Changing an antibody Fv against a DUF6894 family protein

The target was a DUF6894 family protein from Aureimonas sp. SK2, possibly a single domain of it.

Target sequence: MPRFFFHLFDGSEVVSDPEGMELAGLCEAKTEARADCRGFAVEELRSGRPFPIWSAVEICDGDGRVVHREWCRSLIPMTPIDHLRDPVAAEDAQRQAARGSRPGAGS

Starting Fv, heavy (VH) and light (VL) chains: VH: EVQLVESGGGLVQPKGSLKLSCAASGFTFSDHIMNWVRQAPGKGLEWVARIDTKKNNYVTYYADSVKDRFTISRDDSQSMLYLQMNNLKTEDTAMYYCVRGGKSYWGQGTSVTVSS VL: DIQMTQSPASLSASVGETVTITCRASGNIDIMLAWFQQKQGKSPQLLVYNAFTLGDGVPSRFSGSGSGTQYSLKINSLQPEDFGSYYCQHVSVDSHTFGGGTKLEIK

Co-folded model of the target and the binder:
């Protein structure tokens, strides 16, 4: 079975998965990535930080290539956010979310 | 306040070796991913290497241009980041910056010149 | 192996003008992009991460936009302290590529 790695993108840096998991295929890997996103989001909320709208799990194959990104915001079933289509609205939403103490790190 | 202070730069001959250091203070060093980024004279920025925390087994990543020649390492007990540079080439000439994960905090850099 | 093409390479502008700097990725980077400012003789500093989010202490005259492969940094009402070099960066487990830079000079 192929091995997939689940690396966390926390907005400005990637936290590595050193071990990975052997899974039947990408469909199963996406399920694991969604579970990882859920676990990370719960940890952030428990620690008093905002929901990690701009965090994702990057799925890599055994060759180190990113084959999928699972955004944590996908855990919330919502109408597509206008700020991805309208940068001014995205800036306003991020200013409000930034009051929640996200560090000023590069992405 | 967060401070990153690089040292160990200098003049070195091609195929030589050099070890850079970065002293960190003002934060819990062991909790942070650390990077090296370089800038050749008059040129842009180039990411060099990254090292993860002990929690993630100190996993390392390298730019293709330095892979197998450079080794990033850290000493969490002394809050130190290192870059061992072997088989140096003239194209490695640059200012080398110590950068905390998230890239909000950069050191002032240490200069490396590879020349005959 | 995402390549970042930044334009223009240099730009002259007067205090009070509005300028736009662009960054094109060779493939879809899904807003995983940061902008940095480097004043002459100084280390780079984070301006924008996640394509849209201002770093801590960054003035609101800076804004980021874009999606997919096309991204922009806009600087409204230029101030004397804004002159210097600007870089975009893609951040991923398999890429940390910087754009070639844009030098912003006083006219």
């Amino acid at each position: 079975m192929p091995r997939f790695f689940f690396h966390l993108f926390d907005g400005s840096e990637v936290v590595s998965d050193p071990e990975g998991m052997e899974l039947a295929g990408l469909c199963e890997a996406k399920t694991e990535a969604r579970a990882d996103c859920r676990g990370f989001a719960v940890e952030e909320l428990r620690s008093g930080r905002p929901f990690p709208i701009w965090s994702a799990v990057e799925i890599c194959d055994g060759d180190g290539r990113v084959v999928h990104r699972e955004w944590c915001r996908s855990l919330i079933p919502m109408t597509p956010i206008d700020h991805l289509r309208d940068p001014v609205a995205a800036e306003d939403a991020q200013r409000q979310a930034a009051r929640g103490s996200r560090p000023g790190a590069g992405s | 306040e967060v401070q990153l202070v690089e040292s160990g730069g200098g003049l070195v001959q091609p195929k030589g070796s050099l070890k850079l250091s970065c002293a960190a203070s003002g934060f819990t060093f062991s909790d942070h991913i650390m990077n090296w980024v370089r800038q050749a004279p008059g040129k842009g920025l180039e990411w060099v290497a990254r090292i993860d925390t002990k929690k993630n087994n100190y996993v390392t990543y390298y730019a293709d241009s330095v892979k197998d020649r450079f080794t990033i390492s850290r000493d969490d007990s002394q809050s130190m980041l290192y870059l061992q540079m072997n088989n140096l080439k003239t194209e490695d000439t640059a200012m080398y910056y110590c950068v905390r994960g998230g890239k909000s905090y950069w050191g002032q850099g240490t200069s490396v010149t590879v020349s005959s | 192996d995402i390549q970042m093409t930044q334009s223009p390479a240099s730009l002259s502008a007067s205090v009070g003008e509005t300028v736009t700097i662009t960054c094109r990725a060779s493939g879809n980077i899904d807003i995983m992009l940061a902008w940095f400012q480097q004043k002459q003789g100084k280390s780079p500093q984070l301006l924008v991460y996640n394509a849209f989010t201002l770093g801590d202490g960054v003035p609101s005259r800076f804004s980021g936009s874009g999606s997919g492969t096309q991204y922009s940094l806009k600087i409204n009402s230029l101030q004397p302290e804004d002159f210097g070099s600007y870089y975009c960066q893609h951040v991923s487990v398999d890429s940390h590529t910087f754009g070639g830079g844009t030098k912003l000079e006083i006219k």

All structures and outcomes here were computed rather than measured, and remain unverified predictions. Residues are numbered sequentially along each chain, not by an antibody scheme.

The starting Fv lay across the target's strands and adjoining loops. Heavy Ile33 rested on target Glu13 and Val15, while CDR-H2 met target Ser16 and Pro18. Light CDR-L1 covered target Phe9, Trp54, Glu58, Arg69 and Trp71, and CDR-L3 reached target Phe9 and Ser12 through Val14. Each candidate was made from the best design so far, called the parent.

Candidate 1. Light p.Leu33Phe was predicted to be an impaired binder. Neither side chain at this CDR-L1 position held a steady contact with the target. The pose shifted, however, and light Asp30 traded its salt bridge with target Arg69 for one with Arg73. The larger ring may have disturbed the loop from within.

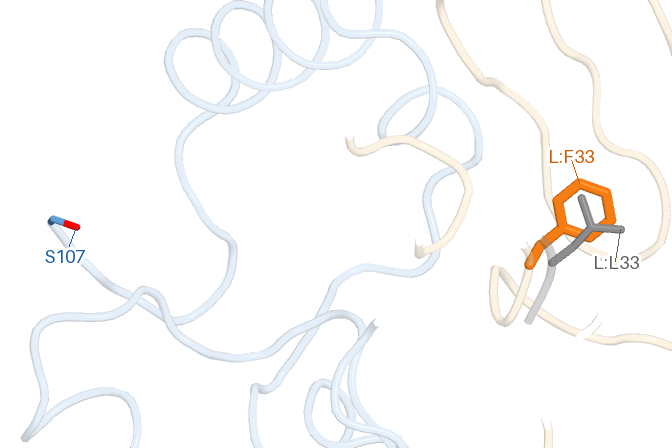
Light p.Leu33Phe near target Ser107, with the old side chain gray, the new one orange and target residues blue. Here and below, any dashes link polar atoms that lie close in one sampled model; only those that persist from model to model count as bonds in the text.

Candidate 2. Heavy p.Lys103Phe/light p.Ile31Val was expected to make the Fv bind worse. Lys103 in CDR-H3 had only grazed target Ser12, whereas Ile31 in CDR-L1 had packed against target Trp54 and Trp71. No reliable pose emerged. Valine offers those rings less surface, but the lost lysine could equally have mattered.

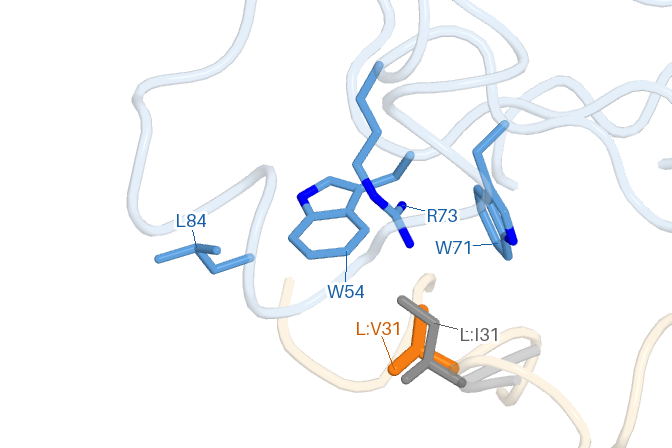
Light p.Ile31Val with target Trp54, Trp71, Arg73 and Leu84.

Candidate 3. Relative to the parent, light p.Asp30Gln seemed to strongly disfavor complex formation in the model. The CDR-L1 aspartate had lain against target Arg69 and Trp71, forming a salt bridge with the arginine. Glutamine, longer and uncharged, gave no dependable pose, suggesting that charge or compactness mattered here.

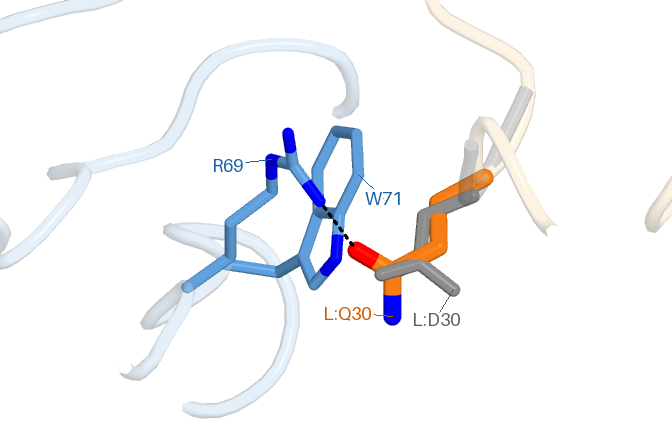
Light p.Asp30Gln with target Arg69 and Trp71.

Candidate 4. Light p.Met32Ile/p.Asp94Ser was a predicted setback. Met32 in CDR-L1 had nestled among target Phe9, Glu58, Arg69 and Trp71, and Asp94 in CDR-L3 had hydrogen-bonded to the backbone of target Val66. The candidate could not be placed with confidence. Either a branched isoleucine or a shorter serine might have been responsible.

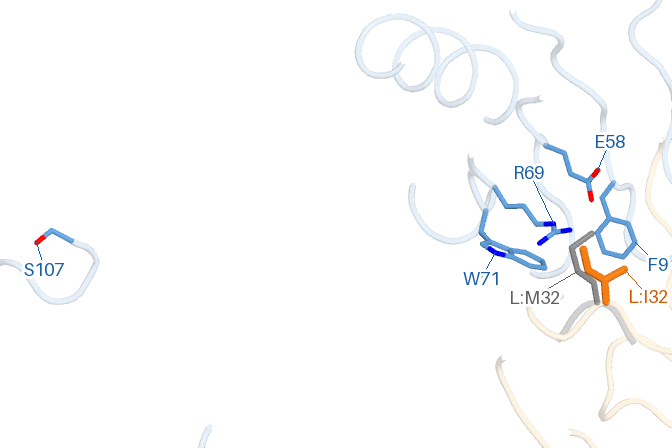
Light p.Met32Ile with target Phe9, Glu58, Arg69, Trp71 and Ser107.

Candidate 5. Under light p.Met32Leu/p.Phe52Tyr, the interface was predicted to become far weaker. Phe52 in CDR-L2 had made no lasting target contact, and the candidate's pose was uncertain. Leucine may have lacked methionine's reach toward target Phe9 and Glu58, although the tyrosine could not be ruled out.

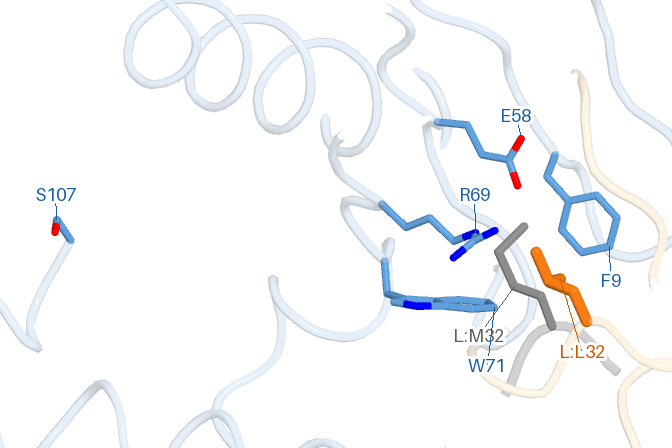
Light p.Met32Leu with target Phe9, Glu58, Arg69, Trp71 and Ser107.

Candidate 6. With light p.Ser92Asn in place, the target was modelled as engaged about as well as by the parent. The CDR-L3 serine had hydrogen-bonded to target Glu58, while asparagine merely brushed target Val14. In a shifted pose, heavy Asn35, Asn57 and Gly102 gained hydrogen bonds to target Glu13, Glu19 and Ser12, respectively, and heavy Asp52 lost its bond to the target Ser16 backbone. Gains and losses apparently balanced, and the parent was retained.

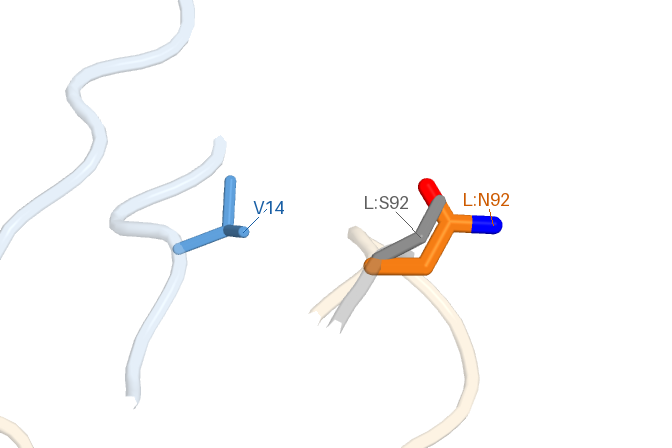
Light p.Ser92Asn with target Val14, the old binder laid onto the new pose.

Candidate 7. The computed verdict on heavy p.Gly102Leu was poorer binding. This CDR-H3 glycine had skimmed target Ser12 and Glu13, and leucine left no credible pose. Having no side chain probably let the loop approach the target closely.

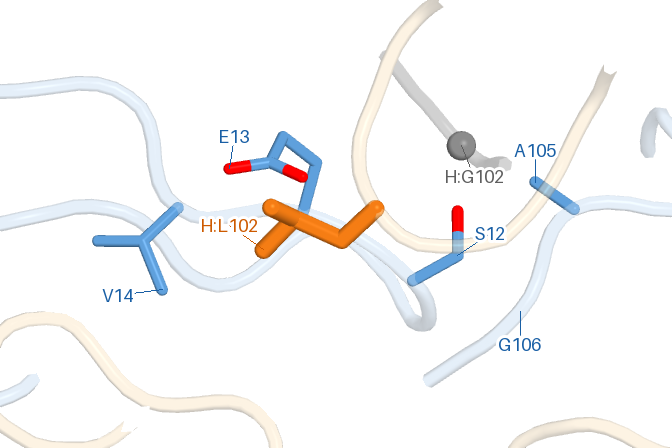
Heavy p.Gly102Leu laid onto the parent's pose, with target Ser12, Glu13, Val14, Ala105 and Gly106.

Candidate 8. Light p.Ala34His made predicted binding much worse. Ala34, at the end of CDR-L1, had no stable target contact, yet the candidate failed to settle into a pose. Lost contacts did not explain this, though a ring may have crowded a space suited to a methyl group.

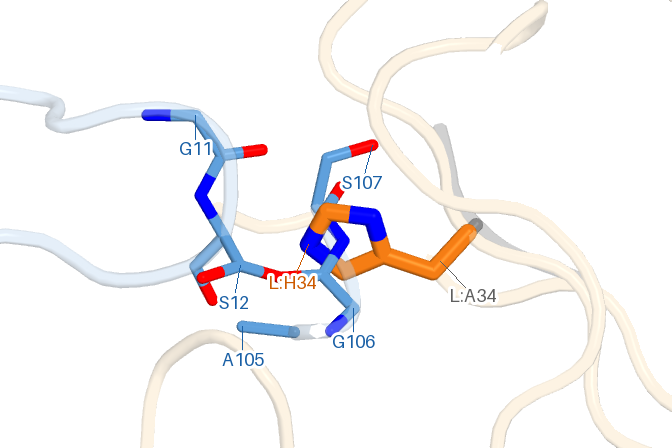
Light p.Ala34His laid onto the parent's pose, with target Gly11, Ser12, Ala105, Gly106 and Ser107.

Candidate 9. Compared with the parent, light p.Met32Pro appeared to greatly hinder the modelled complex. Methionine's packing on target Phe9, Glu58, Arg69 and Trp71 gave way to an unresolved pose. Proline is short and constrains the backbone, so it could have both vacated the site and bent CDR-L1.

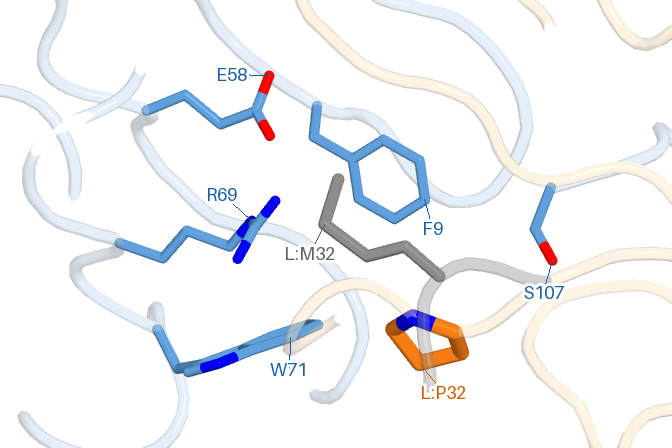
Light p.Met32Pro laid onto the parent's pose, with target Phe9, Glu58, Arg69, Trp71 and Ser107.

Candidate 10. Heavy p.Asn56Gln was a predicted improvement. The CDR-H2 asparagine had barely reached target Val15, Ser16 and Pro18, whereas glutamine packed against Val15 and Ser16. The pose shifted, adding a hydrogen bond from heavy Tyr61 to target Ser16 while giving up some light-chain packing. The extra methylene plausibly closed a gap without sacrificing the polar amide. This candidate became the parent.

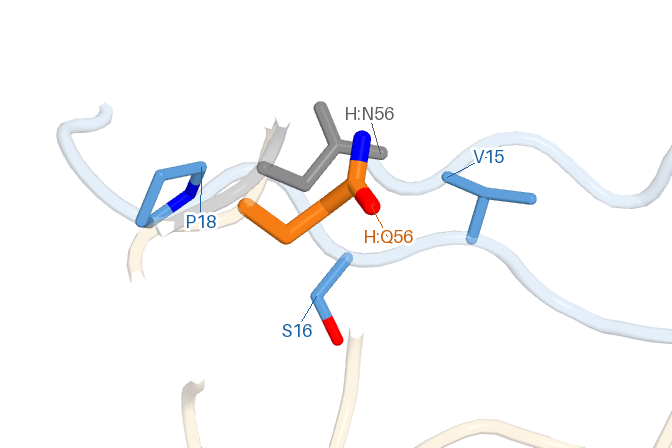
Heavy p.Asn56Gln with target Val15, Ser16 and Pro18.

Candidate 11. With heavy p.Lys103Tyr/light p.Asp30Thr, the interface was expected to weaken sharply. The pair removed the lysine beside target Ser12 and the aspartate that bridged to target Arg69, and no trustworthy pose resulted. The outcome echoed candidate 3, but the two changes could not be separated.

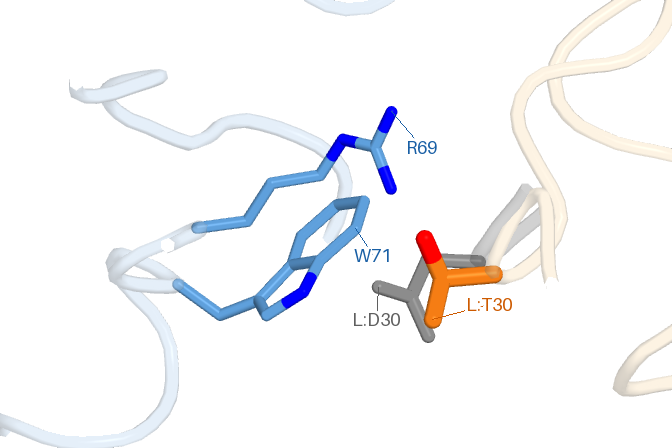
Light p.Asp30Thr laid onto the parent's pose, with target Arg69 and Trp71.

Candidate 12. Carrying light p.Thr53Ala, the Fv was predicted to engage the target far less well than the parent. The CDR-L2 threonine had lightly touched target Trp54, and alanine kept no steady contact. As the pose moved, light Asn50 gained a hydrogen bond to the target Trp54 backbone and heavy Val59 left target Pro18. These modest differences did not explain so large a drop.

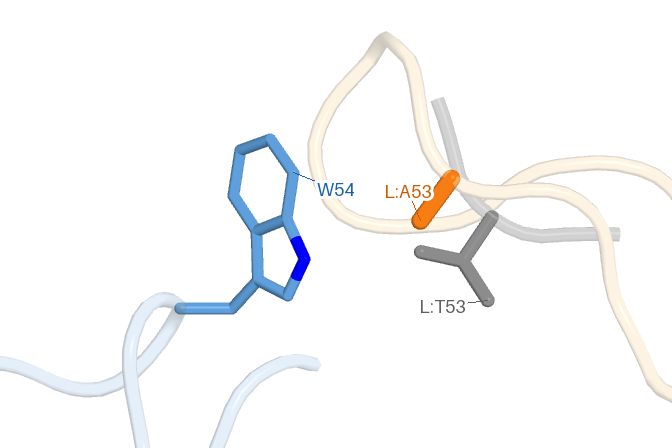
Light p.Thr53Ala with target Trp54.

Candidate 13. Light p.Asn50Phe was judged a severely impaired binder in the prediction. Asn50 in CDR-L2 had hydrogen-bonded to the backbone of target Gly11 and leaned on target Trp54. Phenylalanine yielded no convincing pose, perhaps because it was bulkier and could not make that bond.

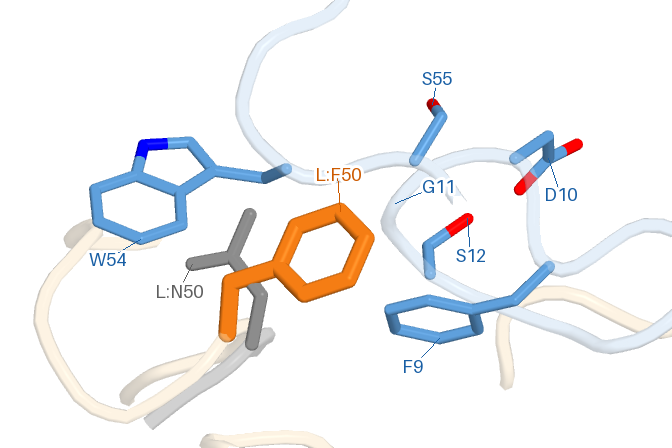
Light p.Asn50Phe laid onto the parent's pose, with target Phe9, Asp10, Gly11, Ser12, Trp54 and Ser55.

Candidate 14. Heavy p.Asp52Tyr/light p.Tyr49Arg was computed to make the Fv bind far worse. Asp52 in CDR-H2 had hydrogen-bonded to target Ser16, and framework Tyr49 had covered target Gly11 and Ser12. The candidate had no well-defined pose. Added bulk at the first site or a charge replacing a flat ring at the second could have been the cause.

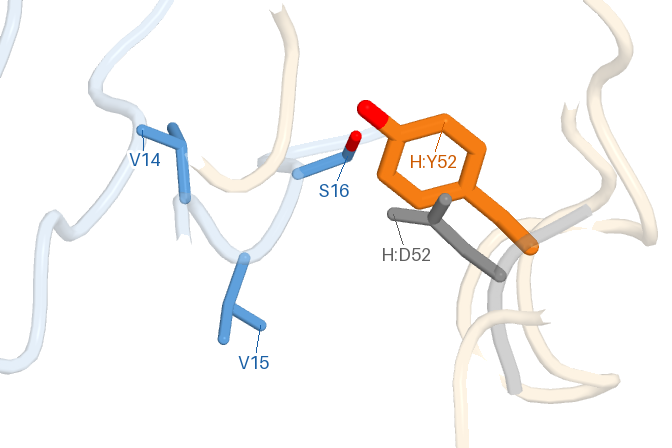
Heavy p.Asp52Tyr laid onto the parent's pose, with target Val14, Val15 and Ser16.

Candidate 15. Against the parent, heavy p.Arg50Tyr/light p.Asn50His seemed to work heavily against the predicted complex. Heavy Arg50 in CDR-H2 had hydrogen-bonded to target Ser16 and the backbone of target Val14, and light Asn50 to that of target Gly11. No firm pose was found. Rings may have been unable to reproduce these bonds, though neither change was tested alone.

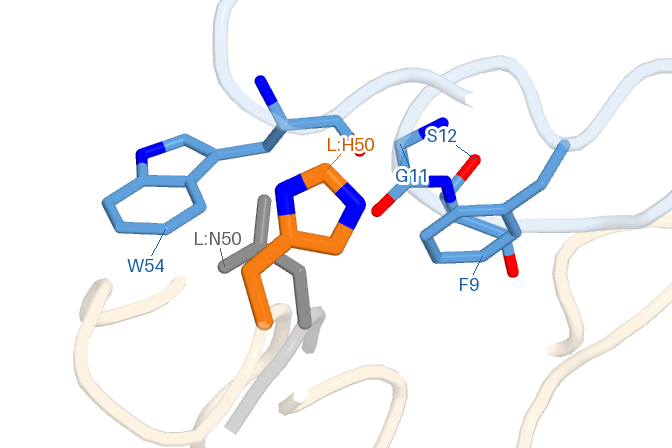
Light p.Asn50His laid onto the parent's pose, with target Phe9, Gly11, Ser12 and Trp54.

Candidate 16. Light p.Met32Lys amounted to a gain in predicted binding. Methionine had packed on target Phe9, Glu58 and Arg69. Lysine kept the Phe9 contact and formed a salt bridge with Glu58, despite lying near the positive Arg69. Unlike isoleucine, leucine or proline, it shares methionine's long, unbranched shape, which likely preserved the fit while delivering a useful charge. It was carried forward in the new parent.

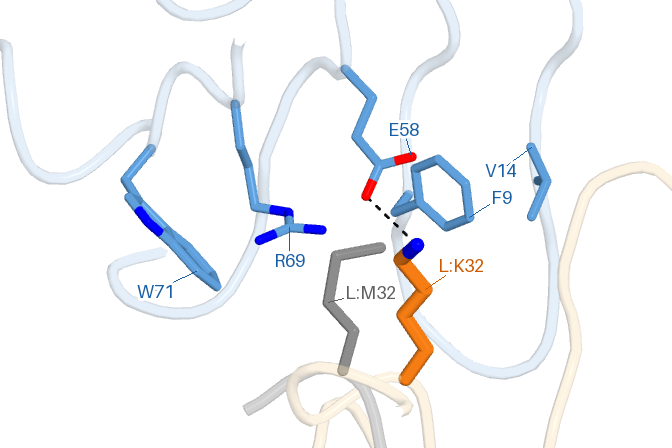
Light p.Met32Lys with target Phe9, Val14, Glu58, Arg69 and Trp71.

Candidate 17. Under heavy p.Ile33Tyr, the modelled interface became much weaker. The CDR-H1 isoleucine had packed on target Glu13 and Val15, but tyrosine retained only Val15. Heavy Gly102 lost its backbone hydrogen bond to target Glu13, and new bonds from heavy Asn35 to target Glu13 and heavy Asp52 to target Ser16 did not compensate. A compact aliphatic group seemed to fit this strand better.

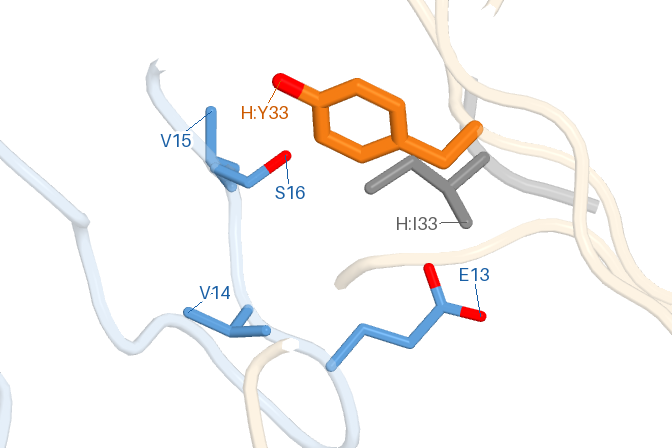
Heavy p.Ile33Tyr with target Glu13, Val14, Val15 and Ser16.

Candidate 18. With heavy p.Asp52Thr/light p.Val91Ile in place, the Fv was expected to engage the target better than the parent. Heavy Asp52 by now only grazed target Ser16, as did threonine. In CDR-L3, isoleucine extended valine's packing on target Ser12 and Glu13 to Phe9 and Val14. Target Glu13 lost its bond to heavy Gly102 but gained a hydrogen bond from heavy Asn35 and a salt bridge with heavy Arg50. Heavy Gln56 bonded to the target Ser16 backbone. Light Asp30 lost its salt bridge with target Arg69, and light Lys32 no longer sat close to that arginine. Fuller packing and the removal of an acid near heavy Arg50 were both plausible contributors. Both changes were kept.

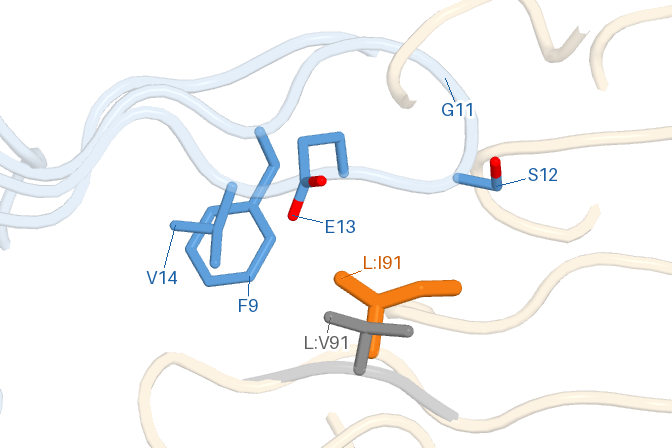
Light p.Val91Ile with target Phe9, Gly11, Ser12, Glu13 and Val14, the old binder laid onto the new pose.

Candidate 18 was the best design overall, combining heavy p.Asp52Thr/p.Asn56Gln with light p.Met32Lys/p.Val91Ile. It was predicted to bind far better than the starting Fv, with a confidently modelled interface.

Final sequences: VH: EVQLVESGGGLVQPKGSLKLSCAASGFTFSDHIMNWVRQAPGKGLEWVARITTKKQNYVTYYADSVKDRFTISRDDSQSMLYLQMNNLKTEDTAMYYCVRGGKSYWGQGTSVTVSS VL: DIQMTQSPASLSASVGETVTITCRASGNIDIKLAWFQQKQGKSPQLLVYNAFTLGDGVPSRFSGSGSGTQYSLKINSLQPEDFGSYYCQHISVDSHTFGGGTKLEIK

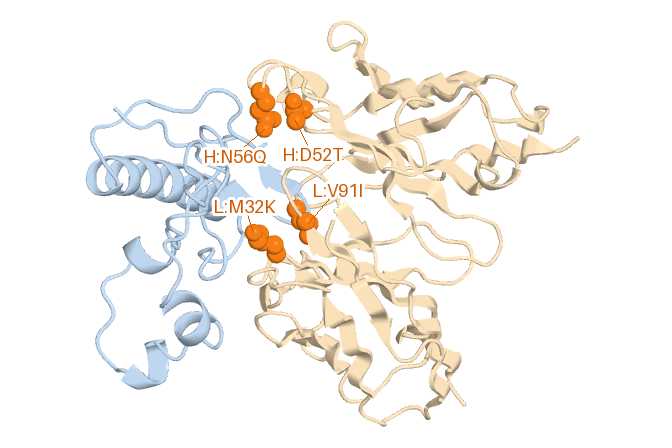
The final complex, with the target pale blue, the binder pale orange and side chains that differ from the start as orange spheres.

The predictions favored close coverage of the target from Phe9 to Ser16. That meant aliphatic side chains at heavy 33 and light 91, a glutamine at heavy 56 to reach Ser16, and glycine at heavy 102 beside Ser12. Target Glu13 was met by heavy Asn35, heavy Arg50 and light His96. At light 32, a long, unbranched, positive side chain suited target Phe9 and Glu58. Light Ile31, Asn50 and Phe52 surrounded target Trp54, with Ile31 also touching Trp71. The final model added salt bridges from heavy Lys103 to target Asp10 and Glu44, and from light Asp56 to target Arg49, although neither position was tested alone.

The predictions disfavored rings at heavy 33 and light 33, 34 and 50, leucine at heavy 102, proline at light 32 and alanine at light 53. They also favored keeping light Asp30, even though its salt bridge was absent from the final model. Overall, they preferred small extensions and well-placed charge to added bulk.